# Changing a nanobody against ribosomal protein uL14c

Our target is large ribosomal subunit protein uL14c: MIQPQTHLNVADNSGARELMCIRIIGASNRRYARIGDVIVAVIKEAIPNTPLERSEVIRAVVVRTCKELKRDNGMIIRYDDNAAVIIDQEGNPKGTRIFGAIARELRQKFAKIVSLAPEVL

Our starting nanobody, numbered sequentially like the target, is: QVQLQESGGGLVQAGGSLRLSCAASGYISDDTLMAWYRQAPGKEREFVAAIEEDGETIYADSVKGRFTISRDNAKNTVYLQMNSLKPEDTAVYYCAALEVGIDSIPAYWGQGTQVTVSS

Here is the predicted structure of the unmutated complex.
Amino acid sequence: MIQPQTHLNVADNSGARELMCIRIIGASNRRYARIGDVIVAVIKEAIPNTPLERSEVIRAVVVRTCKELKRDNGMIIRYDDNAAVIIDQEGNPKGTRIFGAIARELRQKFAKIVSLAPEVL
Amino acid sequence: QVQLQESGGGLVQAGGSLRLSCAASGYISDDTLMAWYRQAPGKEREFVAAIEEDGETIYADSVKGRFTISRDNAKNTVYLQMNSLKPEDTAVYYCAALEVGIDSIPAYWGQGTQVTVSS
Repeated sequence: MIQPQTHLNVADNSGARELMCIRIIGASNRRYARIGDVIVAVIKEAIPNTPLERSEVIRAVVVRTCKELKRDNGMIIRYDDNAAVIIDQEGNPKGTRIFGAIARELRQKFAKIVSLAPEVL
Repeated sequence: QVQLQESGGGLVQAGGSLRLSCAASGYISDDTLMAWYRQAPGKEREFVAAIEEDGETIYADSVKGRFTISRDNAKNTVYLQMNSLKPEDTAVYYCAALEVGIDSIPAYWGQGTQVTVSS
């Protein structure tokens, strides 16, 4: 479950490696973030000499989760980690490459992120 | 524009406790996240803890279980109770207001208060 205090991997080349979730945007009645939700997070680990720094607060979109996702065809999918892509307010990725598979449910709102992903499941 | 004033820093022996206060003046929206950061000499500024308007709290791993963030909305004040202090906690502690509802997430900082933990 992705909720405040949850640590996430960064699935892009923005310079951040690990995040900790602080707030879930637009989910005032929910206790956890789902794939496609935007979170506010603090950077826990970052690559030196990049624009993003440890302890910086940023926005990110959840692109993978360990929680099972049931699709309309009855298929259940679950990813190996919790991961996010760092974004600006318009939903544009700060990085230029996406690492690993991301959920196809992102296509509706985050088409630019989906276009950069090597695998969409 | 919000203005922040920290107080409560000082010198304390390892194992001791201190309580920091951050008095806020000016408008603070419901979307504002109140936080404590710290910066030790020669190190980068580090996130310590944050508290939502409704009282939900978040802690860095290094302080979880030892530090408690709280707030008194009537006094417009945020607190950091620091217990079981270690020399590694020595730093200037900064109160921050993070405007999460604004695109750039602007931050407003207090002047800082020195905490020194002697062994």

Every structure and every shift in binding here comes from a computer prediction, with nothing measured at the bench.

## Mutant 1

We begin with I58V in CDR2 and D103L and I105P in CDR3, and computed binding goes down sharply. In the parent sequence, our best design so far, binder Ile58 rests on target Met20 and Ile22. Binder Asp103 lies against target Gln89 and hydrogen-bonds through its backbone to target Arg59, while binder Ile105 covers target Val57, Ile58 and Arg59. The mutant has no reliable pose. Proline may distort CDR3, but we cannot separate the three changes.

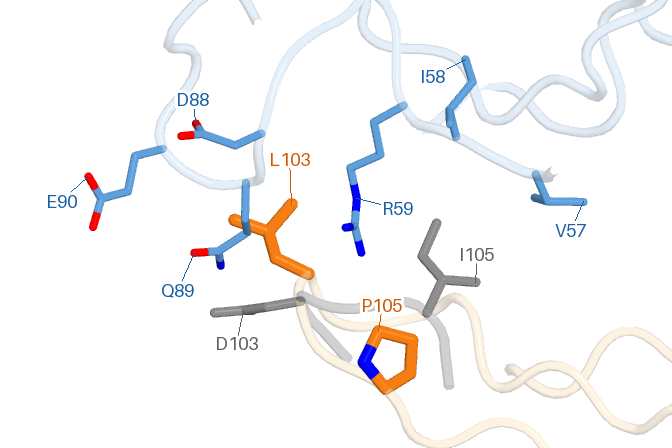
D103L and I105P laid onto the parent's pose near target Val57, Ile58, Arg59 and Gln89, with old side chains gray, new ones orange and target residues blue. The close-ups each come from a single predicted structure, whose polar contacts are dashed; the text goes by what most predictions agree on, which may be fewer bonds.

## Mutant 2

Next come E52Q, I58L and D103R, together predicted to be severely damaging. Binder Glu52, in CDR2, forms a salt bridge with target Arg23, which neutral glutamine cannot do. Arginine at 103 would also bring positive charge near target Arg59. Either could explain why the nanobody's placement becomes uncertain.

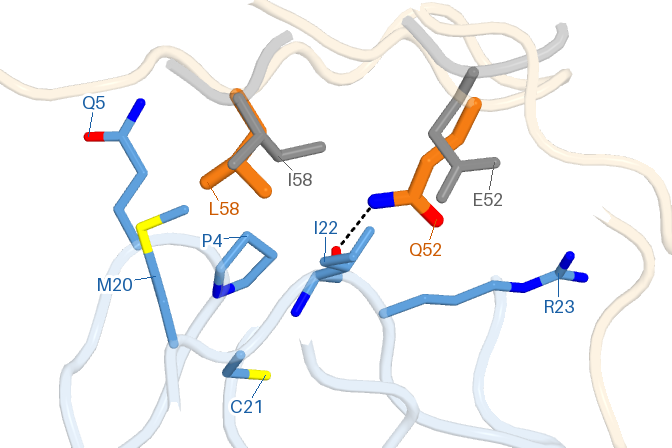
I58L and E52Q, with target Gln5, Met20, Ile22 and Arg23.

## Mutant 3

With D31I in CDR1 and I102V and D103N in CDR3, the design ranks far worse. All three original residues hydrogen-bond through their backbones, Asp31 to target Arg23 and the others to target Arg59. Losing two negative charges near arginines may be the trouble, though we have no dependable structure to check.

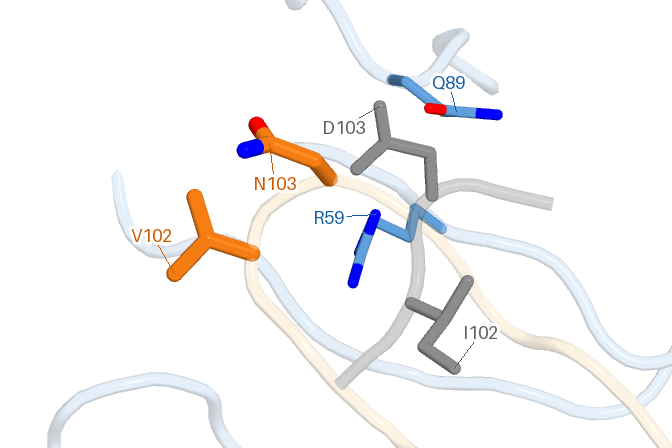
D103N and I102V beside target Arg59 and Gln89.

## Mutant 4

Now take D30Y, T32D and T57Y: the modelled interface deteriorates badly. Binder Asp30 has no consistent partner, while Thr32 and Thr57 only graze target Arg23 and Gln5, respectively. Such light contacts do not explain why this mutant lacks a convincing pose.

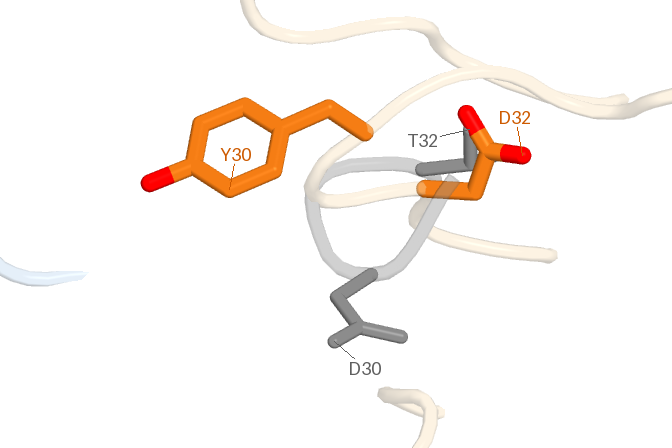
D30Y and T32D on the parent's pose, with no target residue close enough to draw.

## Mutant 5

Combining E52D, D103Y and I105T sends computed binding far down. Aspartate keeps the charge at 52 but has less reach toward target Arg23, tyrosine adds bulk near target Gln89, and threonine puts a hydroxyl into hydrophobic packing. With the pose unresolved, each remains a suspect.

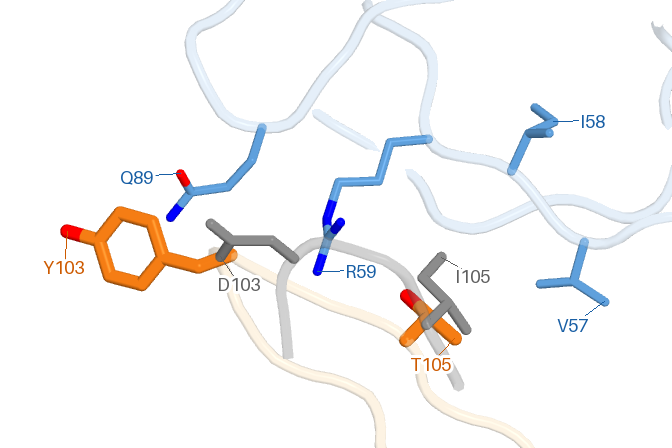
D103Y and I105T overlaid on the parent's pose, near target Val57, Ile58, Arg59 and Gln89.

## Mutant 6

Here is a single change, D103T, and it is predicted to be highly damaging. No trustworthy pose remains. Notice that Asp103 bonds to target Arg59 through its backbone, yet the side chain clearly matters. Perhaps its charge complements the arginine, or branched threonine bends the loop away from target Gln89.

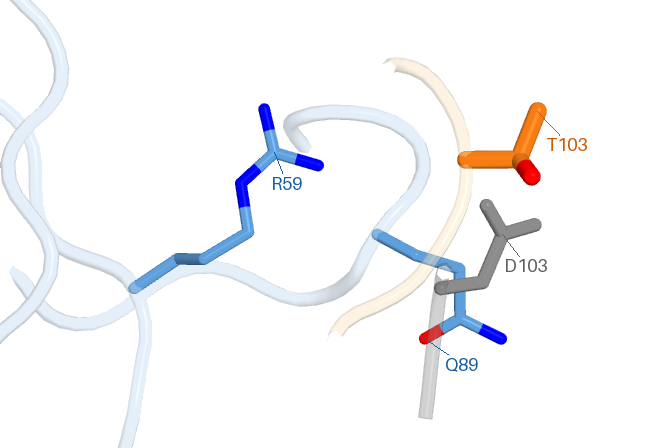
D103T with target Arg59 and Gln89.

## Mutant 7

The mutant carrying Y59Q, D103W and I105V ranks far worse. Binder Tyr59, in CDR2, makes a backbone hydrogen bond to target Gln5, which glutamine could in principle keep. The model cannot settle on a pose, so we can only suspect the bulky tryptophan and the shortened side chain at 105.

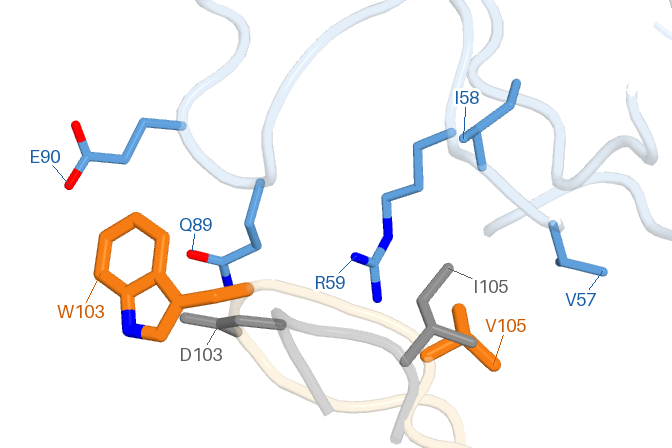
D103W and I105V placed on the parent's pose beside target Val57, Ile58, Arg59 and Gln89.

## Mutant 8

What about T32W, L33W and V100D? Computed binding drops steeply. Binder Leu33 normally leans on target Ile22, while Val100 sits against target Arg23 and Val40 and bonds through its backbone to target Arg59. Large rings may crowd CDR1, and aspartate may be costly to bury, but the mutant's structure is too uncertain to say.

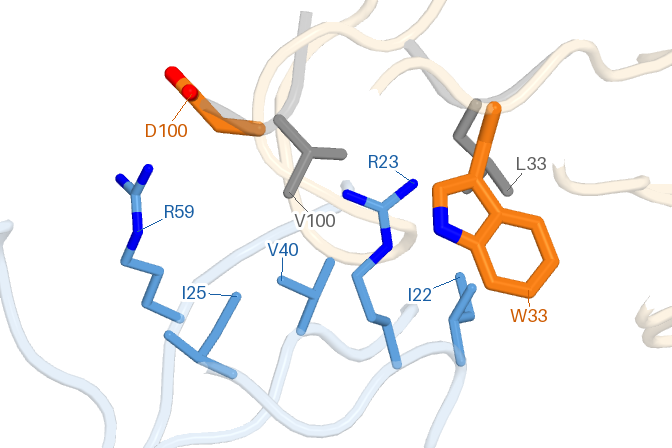
V100D and L33W on the parent's pose, with target Ile22, Arg23, Val40 and Arg59.

## Mutant 9

With I105L alone, the modelled interface deteriorates dramatically. The fit against target Val57, Ile58 and Arg59 gives way to no clear binding arrangement. Leucine matches isoleucine in size and is similarly hydrophobic, so this strand appears sensitive to where the side chain branches.

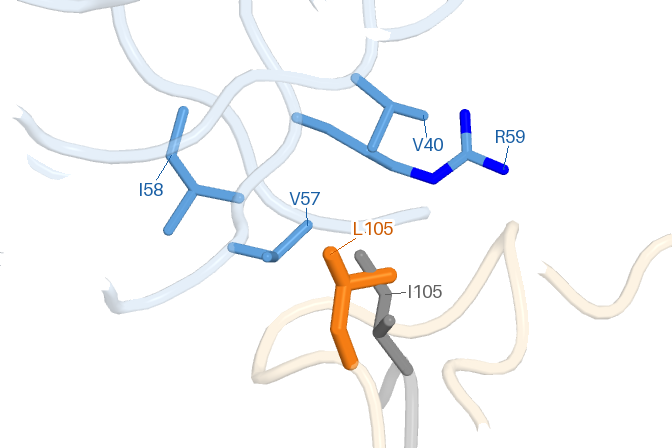
I105L among target Val40, Val57, Ile58 and Arg59.

## Mutant 10

The change Y59S is predicted to be tolerated, ranking about level with the parent sequence. Serine keeps the backbone hydrogen bond to target Gln5, which suggests that the ring contributes little. The change is not carried forward.

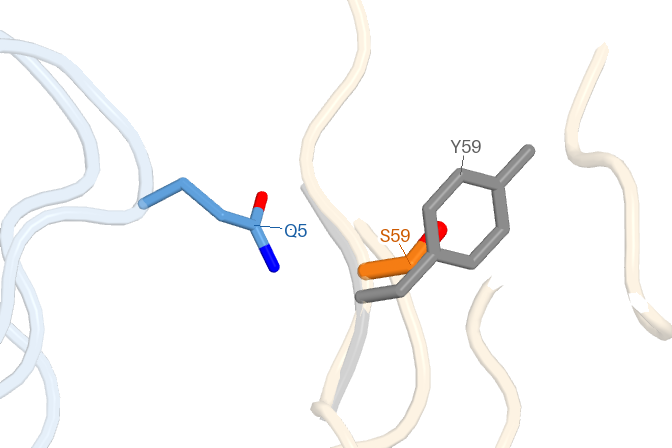
Y59S beside target Gln5.

## Mutant 11

Bring in T57V, G101Q and D103Q, and computed binding goes down. Binder position 57 still only brushes target Gln5. Gln101 gains a backbone hydrogen bond to target Arg59, but positions 100 and 103 lose theirs, although Gln103 stays against target Gln89. That looks like a poor trade for CDR3.

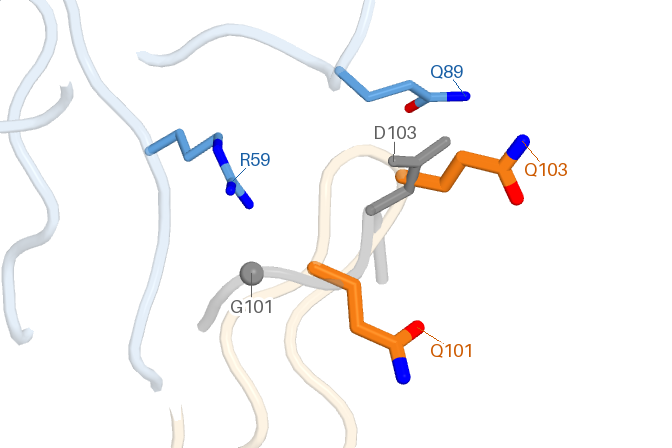
D103Q and G101Q with target Arg59 and Gln89.

## Mutant 12

On its own, I58F ranks far worse. The binder's isoleucine nestles against target Met20 and Ile22, whereas the mutant cannot be placed reliably. Phenylalanine is hydrophobic too, so its larger, rigid ring is the likely problem.

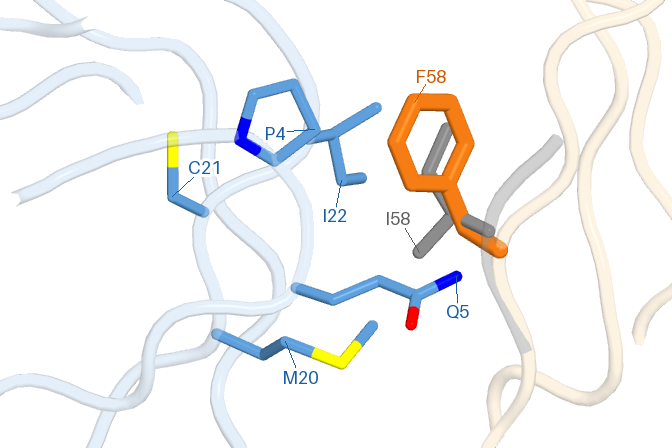
I58F near target Pro4, Gln5, Met20 and Ile22.

## Mutant 13

Together, L33D, Y59F and D103W are predicted to be very damaging. Aspartate would put a charge against hydrophobic target Ile22, and tryptophan removes the acid near target Arg59. Both are plausible causes, with no credible pose to distinguish them.

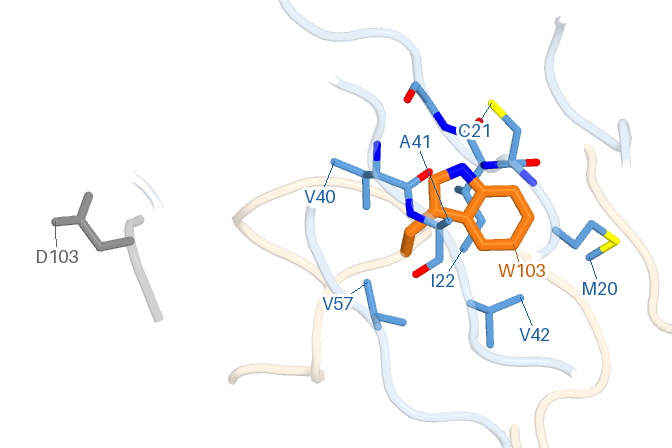
D103W laid onto the parent's pose, with target Met20, Ile22, Arg23, Val40 and Val42.

## Mutant 14

Now we make I102E in CDR3, and computed binding goes up. The backbone hydrogen bond to target Arg59 is there before and after, so contacts alone do not explain the gain. Glutamate may add longer-range attraction to the arginine, or suit water better than isoleucine does. This mutant becomes the parent sequence.

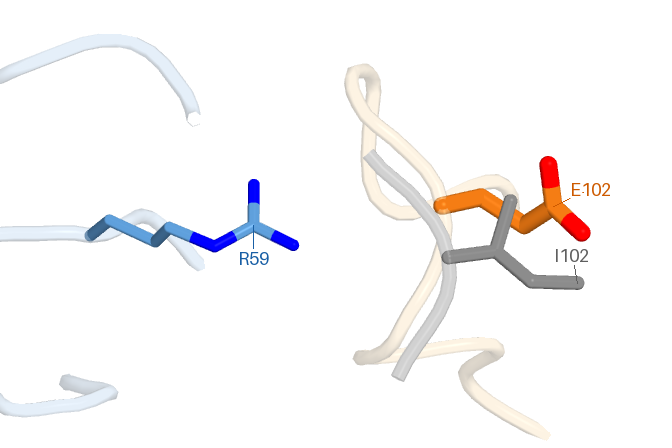
I102E beside target Arg59.

## Mutant 15

When we add T32Y, I58V and V100I, the modelled interface improves greatly. Tyr32 makes a backbone hydrogen bond to target Arg23, while binder Asp31 loses its own. Binder Ile58 touches target Gln5 and Ile22 in the current parent; the smaller valine also reaches target Pro4 and Met20, perhaps by letting CDR2 settle closer. Ile100 keeps the contacts of the valine it replaces.

Elsewhere, binder Asp103 gains a salt bridge to target Arg59, and framework residues Phe47 and Lys64 pick up packing against target Ser55 and Gln5, respectively. No single change can take the credit, and all three join the parent sequence.

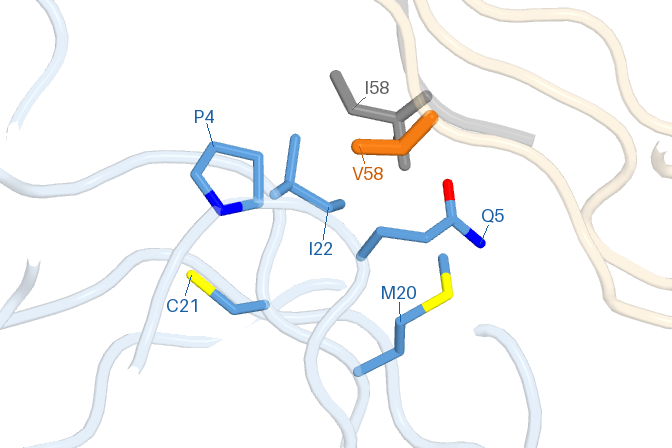
I58V with target Pro4, Gln5, Met20 and Ile22.

## Mutant 16

On this background, I105V ranks worse. Where isoleucine spans target Val57, Ile58 and Arg59, valine only skims Val57. Target Arg59 also loses its backbone hydrogen bonds with binder Ile100 and Glu102 and its salt bridge with Asp103. One extra carbon, it seems, helps hold the whole loop in place, and isoleucine stays.

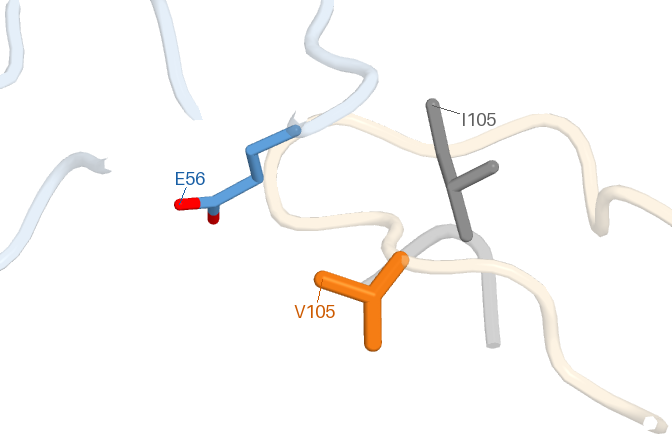
I105V, with the old binder laid onto the new pose, near target Glu56.

## Mutant 17

With T57Y, I100T and E102Q, the modelled interface deteriorates. Binder Tyr57 hardly meets target Gln5. Thr100 keeps the old contacts and adds a hydrogen bond to target Arg23, and Asp103 gains a backbone bond to target Gln89, but Gln102 loses the one to target Arg59. Apparently the new bonds do not repay that loss, the missing charge and the reduced hydrophobic surface. The parent sequence stands.

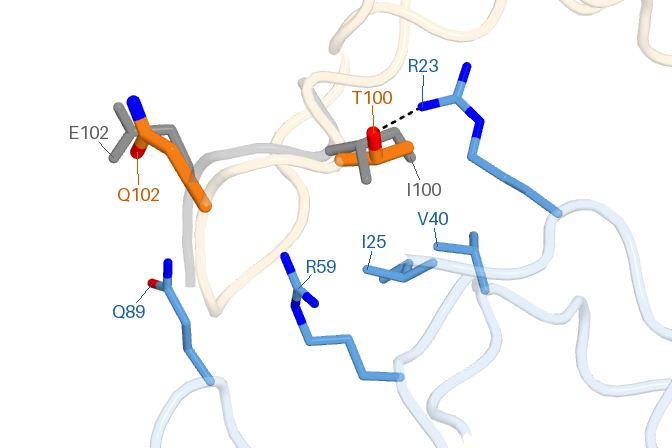
I100T and E102Q with target Arg23, Val40, Arg59 and Gln89.

## What this target wants

Our best design is mutant 15, which carries T32Y, I58V, V100I and I102E and ranks far better than the start: QVQLQESGGGLVQAGGSLRLSCAASGYISDDYLMAWYRQAPGKEREFVAAIEEDGETVYADSVKGRFTISRDNAKNTVYLQMNSLKPEDTAVYYCAALEIGEDSIPAYWGQGTQVTVSS

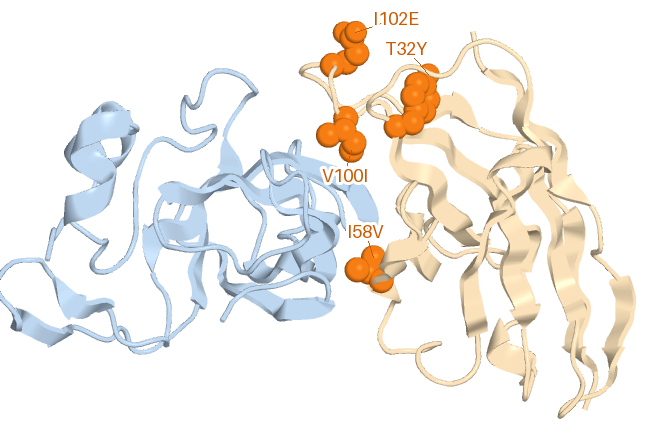
The final complex, with the target pale blue, the binder pale orange and side chains that differ from the start as orange spheres.

So what do the predictions favor? First, acidic side chains around two target arginines. Binder Asp31 and Glu52 form salt bridges with Arg23, and Asp103 forms one with Arg59, which is also held by the backbones of binder residues 100, 102 and 103. Single changes support glutamate at 102 and aspartate at 103.

Second, they favor closely fitted aliphatic side chains on the target's strands: Leu33 and Val58 around target Ile22, Ile100 on target Arg23 and Val40, and Ile105 across target Val57 to Arg59. The framework aromatics Tyr37 and Phe47, never varied here, hold target Ser55, while binder position 59 accepts serine as well as tyrosine.

Finally, the predictions argue against phenylalanine at binder position 58, threonine at 103, and even leucine or valine at 105. Less certainly, because those changes come in combinations, they discourage polar residues at 33 and 100, and new hydrogen bonds bought at the expense of CDR3's hold on target Arg59.